Biochemist: The target is a DUF1566 domain-containing protein from Gammaproteobacteria: MFTNSPSKIALHSLGGSVNNGFTQEIGTSGPAGDFFWFTRENASRLCATYGNESLAGRTNWRLATKNELKLELFNTYGNMFNARGWPVRLSYWSSTSRGPGFLNASLKNGNEGASMGEEELYASCVSVP

The starting antibody Fv, numbered sequentially along each chain, is: VH: QVQLLESGAELARPGASVKLSCKASGYTFPNDRAQWVRQRPGQGLEWIGAIQLDSGFTRYSQKFKGKATLTADTSSSTASMQLSSLASEDSAVYYCARLSYNGEYWGQGTSVTVSS VL: DIQMTQSPSSLSASLGGKVTITCKANQDVKKYVAWYQHKPGKGPRLLIYYADVLNSGISSRFSGSGSGRDYSFSISNLEPEDAATYYCLQYTKGRMTFGGGTKLEIK

The two are predicted to dock like this:
């Protein structure tokens, strides 16, 4: 089970979490609204918050790996805004390290790359039974 | 093997603009972070700014806001920097760098000379 | 913006020796410090990141340490190829700042 990057409204209804800011989606690369973005550290903290709050009855939430984002989401469904209404204006953090940074993946077009940990990307948490 | 190919040397008059480019070759993951650094004659390295190639999000050193404009083209894996309102103090070697799927890579440097 | 004060600005050392270079930030940079080697006519080369992590392919003669505002970089068993200018770089919060650099000469 995967989560998208939370909207400002959705995260507020969960009691909040550490985050770094938000960007506006306008209906072209995501549903209209404000969606939080995170540093790499805070992306991991989001997933820990989901576990502590037992989101969807699960306590084992973690940040997705690059392969989980690429293979299980993008390669399976394509553009995740089109497929599931996810915000995809920004790339998503992964837990996969690469030198001084971490691998990222676009859920818009499947492109991969690397970002420094203090950069500002979306987060997807995953829970595996 | 990954290589960063920077555009050629530039000669400019004061007040002009130049556009430098940095194209990656030898890999297929263009969703990287690119950055620009300069070195003036006899001076140390100065960080100019960075761009996330996929989103187009930019960060600039405060000193270079209004001087530098970073753009990217992910389809060609090219990062570009426009330097505007050139002055003699902008004469320098300009380096591009990429944090990529395969690691960190640096270009060879592009010389910009501003003279009347 | 964050300032990095690098010391010394230059030094000279003998083959086989050891040198240490320091950087002090004007605020906590949370170990987001990198060290670069720069030689004339070449692009900078990443040696150390996250204060103390050796970059892939870099000799273990290079090392780093530090936390908070205070960071150190050392080269042991100096070789002629180590003659270069060395820079610290803070990379917190999406904006980066180089230290002033240290020119190392091998005598």
């Amino acid at each position: 089970m995967f989560t998208n990057s939370p909207s400002k409204i959705a995260l507020h209804s969960l009691g909040g979490s550490v985050n770094n800011g938000f960007t506006q989606e306008i209906g072209t690369s995501g549903p209209a609204g404000d969606f939080f973005w995170f540093t790499r550290e805070n992306a991991s903290r989001l997933c820990a918050t989901y576990g502590n709050e037992s989101l969807a009855g699960r306590t084992n939430w973690r940040l997705a790996t690059k392969n989980e984002l690429k293979l299980e989401l993008f390669n399976t469904y394509g553009n995740m805004f089109n497929a599931r209404g996810w915000p995809v204006r920004l790339s998503y953090w992964s837990s996969t390290s690469r030198g001084p940074g971490f691998l990222n993946a676009s859920l818009k077009n499947g492109n991969e790359g690397a970002s420094m940990g203090e950069e500002e990307l979306y987060a997807s948490c995953v829970s595996v039974p | 093997q990954v290589q960063l190919l920077e555009s050629g040397a530039e000669l400019a008059r004061p007040g002009a603009s130049v556009k430098l480019s940095c194209k990656a070759s030898g890999y297929t993951f263009p969703n990287d972070r690119a950055q620009w650094v300069r070195q003036r004659p006899g001076q140390g390295l100065e960080w100019i700014g960075a761009i996330q190639l996929d989103s187009g999000f930019t960060r600039y050193s405060q000193k270079f806001k209004g001087k530098a404009t970073l753009t990217a083209d992910t389809s060609s894996s090219t990062a570009s920097m426009q330097l505007s309102s050139l002055a003699s103090e902008d004469s320098a070697v300009y380096y591009c760098a990429r944090l990529s799927y395969n690691g960190e890579y640096w270009g060879q440097g592009t010389s910009v000379t501003v003279s009347s | 913006d964050i300032q990095m004060t690098q010391s010394p600005s230059s030094l000279s050392a003998s083959l086989g020796g050891k040198v240490t270079i320091t950087c002090k930030a004007n605020q906590d940079v949370k170990k987001y410090v990198a060290w670069y080697q720069h030689k004339p006519g070449k692009g900078p080369r990443l040696l150390i990141y996250y204060a103390d992590v050796l970059n892939s392919g870099i000799s273990s003669r290079f090392s780093g340490s530090g936390s908070g505002r205070d960071y150190s970089f050392s080269i042991s068993n100096l070789e002629p190829e180590d003659a270069a200018t060395y820079y610290c770089l803070q990379y917190t919060k999406g904006r980066m700042t180089f230290g002033g650099g240290t020119k190392l000469e091998i005598k």

Structural biologist: Every structure and binding effect here is a computer prediction, not a measurement.

Biochemist: The first candidate puts tryptophan in place of VH Asp32, tyrosine in place of VH Phe57, methionine in place of VH Leu99 and lysine in place of VL Tyr32. What happens?

Structural biologist: Originally, VH Asp32 grazes target Glu112, Gly113 and Ala114. VH Phe57 meets target Leu90, VH Leu99 meets Pro100 and Ala114, and VL Tyr32 meets Glu118. The candidate ranks far lower, so the starting design remains the current lead. No reliable binding arrangement emerges, and no single mutation can be blamed.

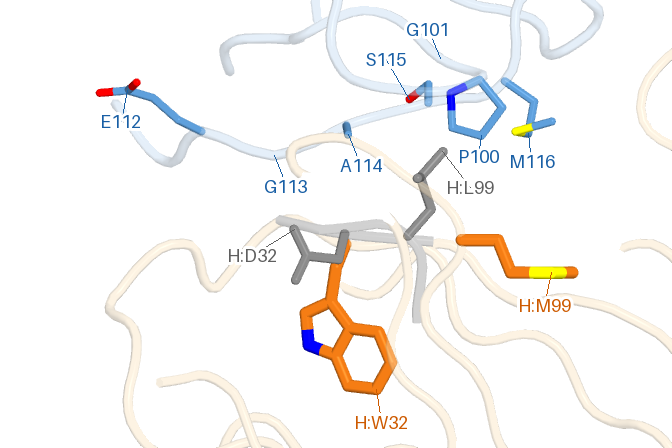
Methionine in place of VH Leu99 and tryptophan in place of VH Asp32, overlaid on the earlier pose near target Pro100 and Ala114, with old side chains gray, new ones orange and target residues blue. Here and below, any dashes link polar atoms that lie close in one sampled model; only those that persist from model to model count as bonds in the text.

Biochemist: What about glutamate in place of VL Tyr32?

Structural biologist: This CDR-L1 tyrosine rests against target Glu118. The mutant is predicted to bind better and becomes the current lead. Its glutamate lies against target Phe102 and the antibody shifts, bringing VH Gln52 and Phe57 onto target Glu119 while VH Asn31 loses hydrogen bonds. The gain may come from this broader rearrangement.

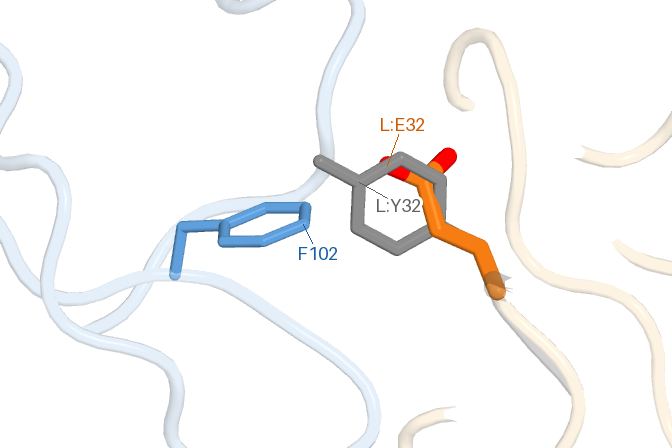
Glutamate in place of VL Tyr32 beside target Phe102, with the old binder overlaid on the new pose.

Biochemist: And asparagine in place of VL Lys93, in CDR-L3?

Structural biologist: The lysine contacts target Glu118. The candidate ranks about the same and is not kept. Asparagine only brushes that glutamate, suggesting that the lysine contact contributes little.

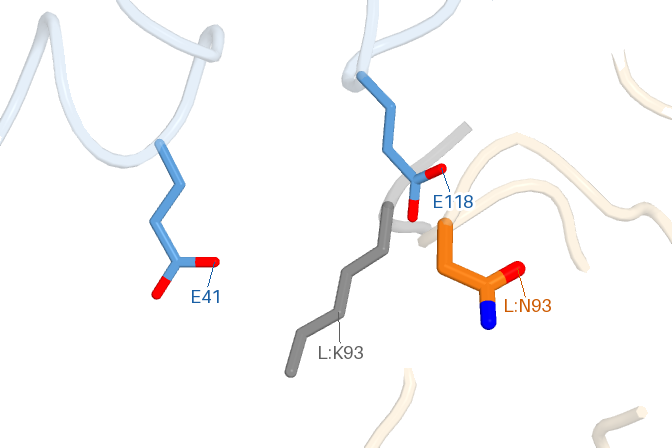
Asparagine in place of VL Lys93, with target Glu41 and Glu118.

Biochemist: How does arginine in place of VH Tyr101 fare?

Structural biologist: This CDR-H3 tyrosine lies against target Glu112, and its backbone hydrogen-bonds to target Arg98. Predicted binding is essentially unchanged, so tyrosine stays. Arginine preserves both contacts but approaches target Lys70. Any attraction to the glutamate may be offset by that neighboring positive charge.

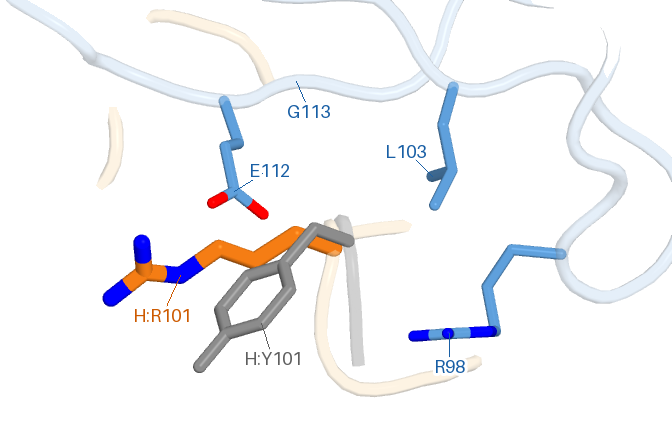
Arginine in place of VH Tyr101, with target Arg98, Leu103 and Glu112.

Biochemist: What does tryptophan in place of VH Arg33 do?

Structural biologist: The arginine, in CDR-H1, leans on target Met116. The mutation is computed to be unfavorable and is dropped. Tryptophan touches target Ser115 and Met116 and hydrogen-bonds to Glu119, but VH Gln52 and Phe57 lose that glutamate. The bulky ring may make its contacts at its neighbors' expense.

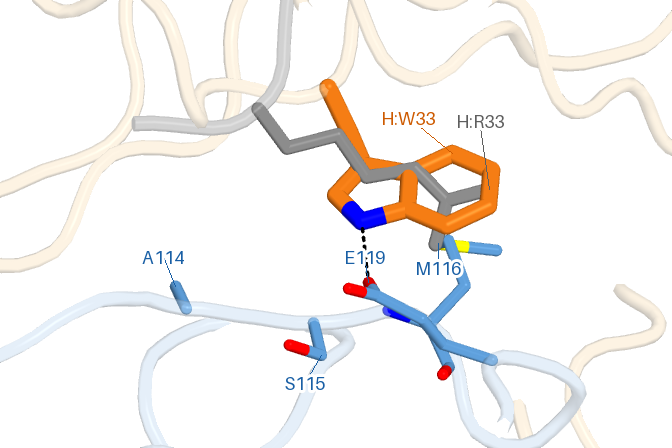
Tryptophan in place of VH Arg33, with target Ser115, Met116 and Glu119.

Biochemist: Next come lysine in place of VH Phe57, tyrosine in place of VH Leu99, tyrosine in place of VL Thr92 and asparagine in place of VL Lys93. What do they do together?

Structural biologist: Beforehand, VH Phe57 contacts target Glu118 and Glu119, VH Leu99 contacts Pro100 and Ala114, and VL Lys93 contacts Glu118. VL Thr92 has no stable partner. The combination ranks higher, and all four carry forward.

VH Tyr99 spreads across target Gly99 to Gly101 and Ala114 to Met116, and hydrogen-bonds to the backbone of Arg98 and Phe102. A ring with a hydroxyl plausibly suits this loop, where glycines leave the backbone accessible. VL Tyr92 reaches target Glu41, while VH Lys57 and VL Asn93 make only glancing contact. The credit cannot be divided among them.

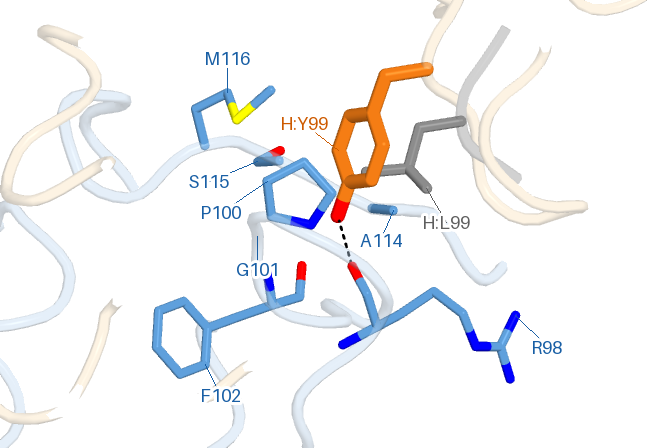
Tyrosine in place of VH Leu99, with target Arg98, Pro100, Phe102 and Met116.

Biochemist: And histidine in place of VL Tyr91?

Structural biologist: That CDR-L3 tyrosine sits on target Pro100. The mutant is predicted to bind far worse, so the current lead stands. Histidine meets target Met116 instead, and VH Tyr101 loses its hydrogen bond to target Glu112. Aromatic faces pair well with proline, and the smaller, more polar ring probably cannot maintain that fit.

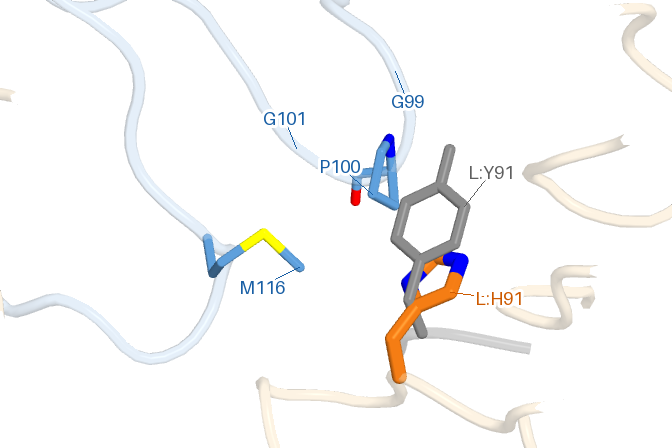
Histidine in place of VL Tyr91, with target Pro100 and Met116.

Biochemist: What about isoleucine in place of VH Thr28?

Structural biologist: This CDR-H1 threonine makes no lasting contact with the target. The candidate ranks higher and becomes the current lead. Isoleucine makes none either, so the contacts do not explain the gain.

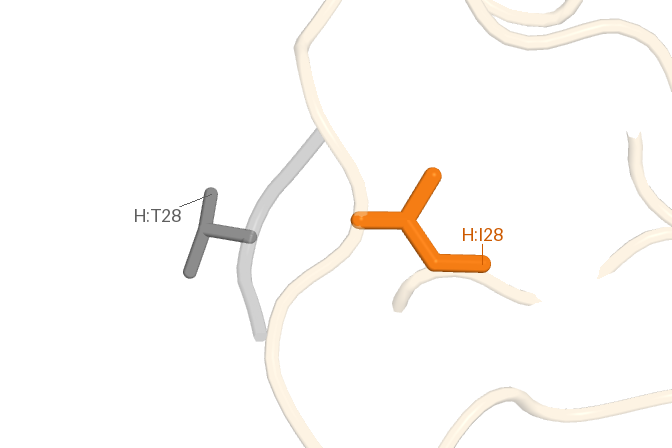
Isoleucine in place of VH Thr28, with the old binder overlaid on the new pose and no target residue close enough to draw.

Biochemist: What follows from valine in place of VH Tyr99?

Structural biologist: The tyrosine bridges the target's Pro100 loop and its Ala114 to Met116 stretch, bonding to the Arg98 backbone. Valine is computed to be strongly unfavorable and is not kept. It only skims target Arg98, Pro100 and Ala114, presumably because it lacks both the reach and the hydroxyl.

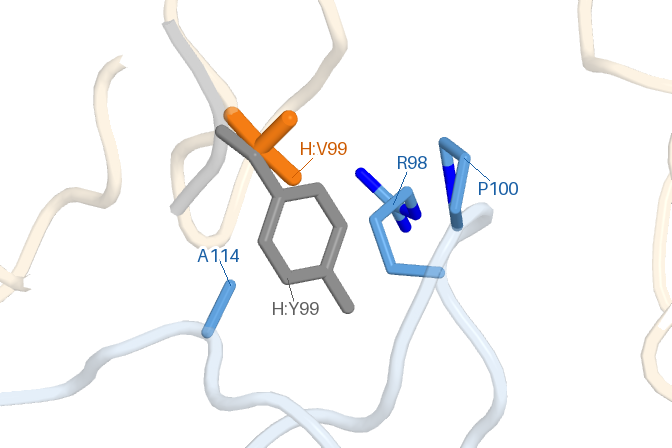
Valine in place of VH Tyr99 near target Arg98, Pro100 and Ala114, with the old binder overlaid on the new pose.

Biochemist: How about serine in place of VH Lys57, with asparagine in place of VL Tyr91?

Structural biologist: The lysine grazes target Glu120, and the tyrosine covers target Pro100. This pair ranks far lower, leaving the current lead unchanged. Both new residues make only faint contact, the antibody shifts, and VH Tyr101 leaves target Glu112. Losing the ring on the proline would fit the histidine result, although serine may contribute too.

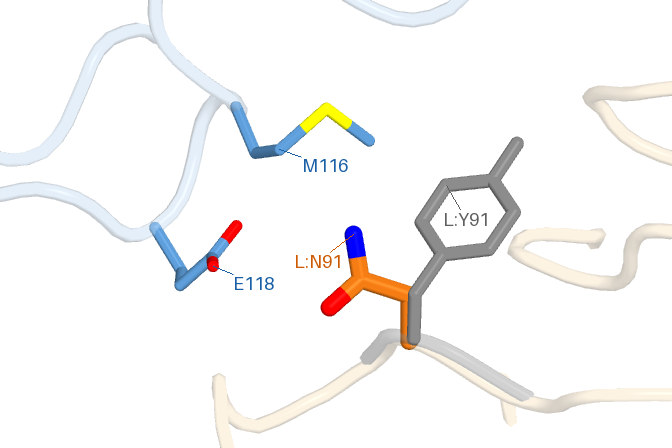
Asparagine in place of VL Tyr91 near target Met116 and Glu118, with the old binder overlaid on the new pose.

Biochemist: And arginine in place of VH Gln52, with aspartate in place of VH Asn102?

Structural biologist: The CDR-H2 glutamine just reaches target Glu119, and the CDR-H3 asparagine has no regular partner. The pair is computed to be favorable, and both join the current lead. VH Arg52 forms a salt bridge with target Glu119, and VH Arg33 switches its own from Glu118 to Glu119. VH Asp102 brushes target Arg98. Better charge matching is a likely reason, but neither mutation is assessed alone.

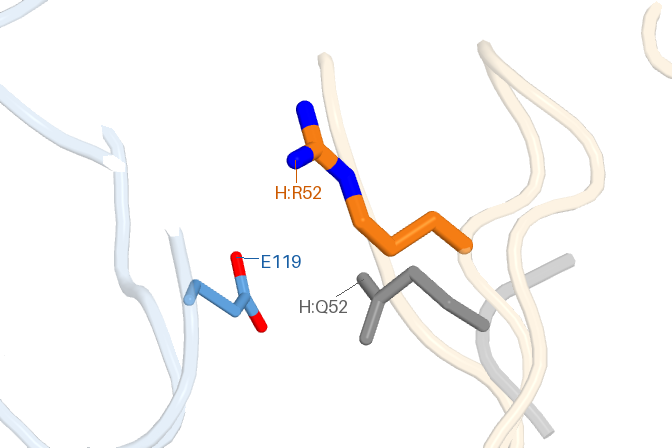
Arginine in place of VH Gln52, with target Glu119.

Biochemist: What does glutamate in place of VH Tyr101 do?

Structural biologist: By now the tyrosine hydrogen-bonds to target Lys66 and Glu112 and lies against Leu103 and Gly113. The mutant is predicted to bind much worse and is dropped. Glutamate retains only the backbone bond to target Arg98 and puts negative charge beside Glu112. Since arginine is tolerated in an earlier lead, repulsion may matter beyond the loss of the ring.

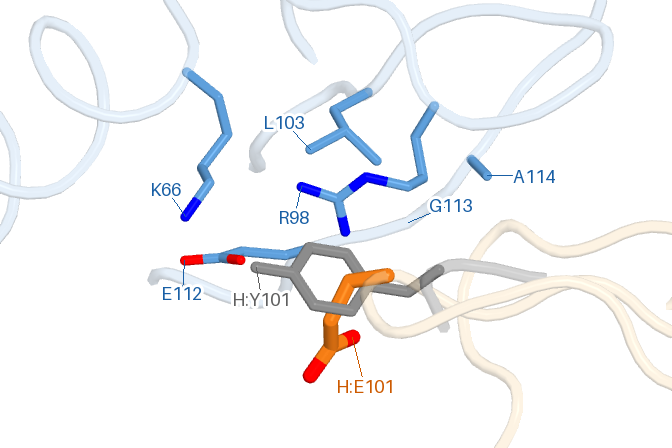
Glutamate in place of VH Tyr101, with target Lys66, Arg98 and Glu112.

Biochemist: What about lysine in place of VL Asn93, plus tyrosine in place of VL Met96?

Structural biologist: The asparagine lightly touches the target around Glu41 and Glu118, and the methionine rests on target Met116. The candidate ranks lower, so neither is kept. Lysine regains target Glu118, while the new tyrosine contacts Met116 and bonds to the Pro100 backbone. However, VH Tyr99 loses target Met116. Crowding by the added ring is a plausible but unproven cause, given the earlier neutral exchange at VL position 93.

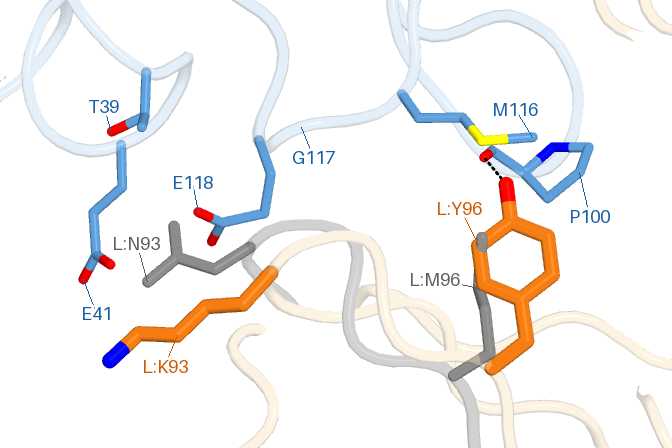
Lysine in place of VL Asn93 and tyrosine in place of VL Met96, with target Pro100, Met116 and Glu118.

Biochemist: And isoleucine in place of VL Tyr49?

Structural biologist: This framework tyrosine lies along target Ser97, Arg98 and Gly99. The mutation is computed to be highly unfavorable, and tyrosine stays. The mutant cannot be placed reliably on the target. Perhaps a branched side chain cannot replace a flat ring against this loop.

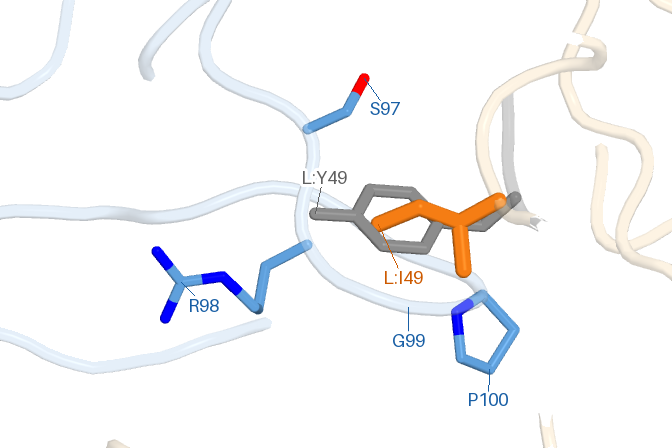
Isoleucine in place of VL Tyr49, overlaid on the earlier pose beside target Ser97 to Pro100.

Biochemist: Which design comes out best overall?

Structural biologist: The one carrying VH Ile28, Arg52, Lys57, Tyr99 and Asp102 with VL Glu32, Tyr92 and Asn93. It ranks far higher than the start, and its interface is predicted with confidence: VH: QVQLLESGAELARPGASVKLSCKASGYIFPNDRAQWVRQRPGQGLEWIGAIRLDSGKTRYSQKFKGKATLTADTSSSTASMQLSSLASEDSAVYYCARYSYDGEYWGQGTSVTVSS VL: DIQMTQSPSSLSASLGGKVTITCKANQDVKKEVAWYQHKPGKGPRLLIYYADVLNSGISSRFSGSGSGRDYSFSISNLEPEDAATYYCLQYYNGRMTFGGGTKLEIK

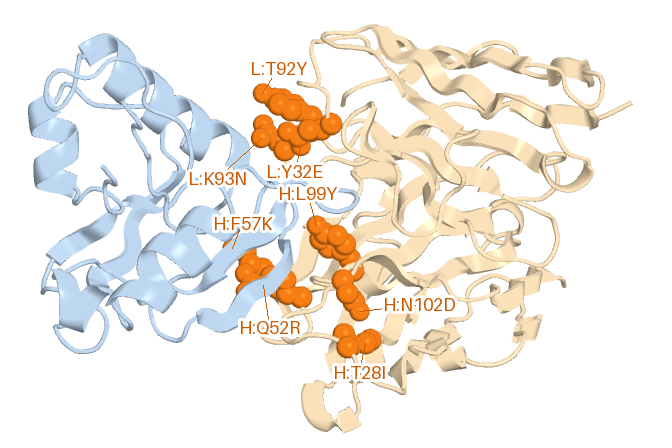
The whole final complex, with the target pale blue, the binder pale orange and side chains that differ from the start as orange spheres.

Biochemist: So what does this target want from a binder?

Structural biologist: The predictions favor tyrosines around the target's Pro100 loop, at VH 99, VL 49 and VL 91. Every candidate that replaces one with something smaller ranks far lower. They also favor positive CDR-H1 and CDR-H2 side chains facing the acidic loop: VH Arg33 and Arg52 pair with target Glu119, VH Arg59 with Glu118, and VH Lys57 with Glu120, although their separate contributions are unresolved.

At VH 101, beside target Glu112, tyrosine fits and arginine appears tolerable, but negative charge is best avoided. So is extra aromatic bulk near target Met116, at VH 33 and probably VL 96, where new contacts seem to displace existing ones.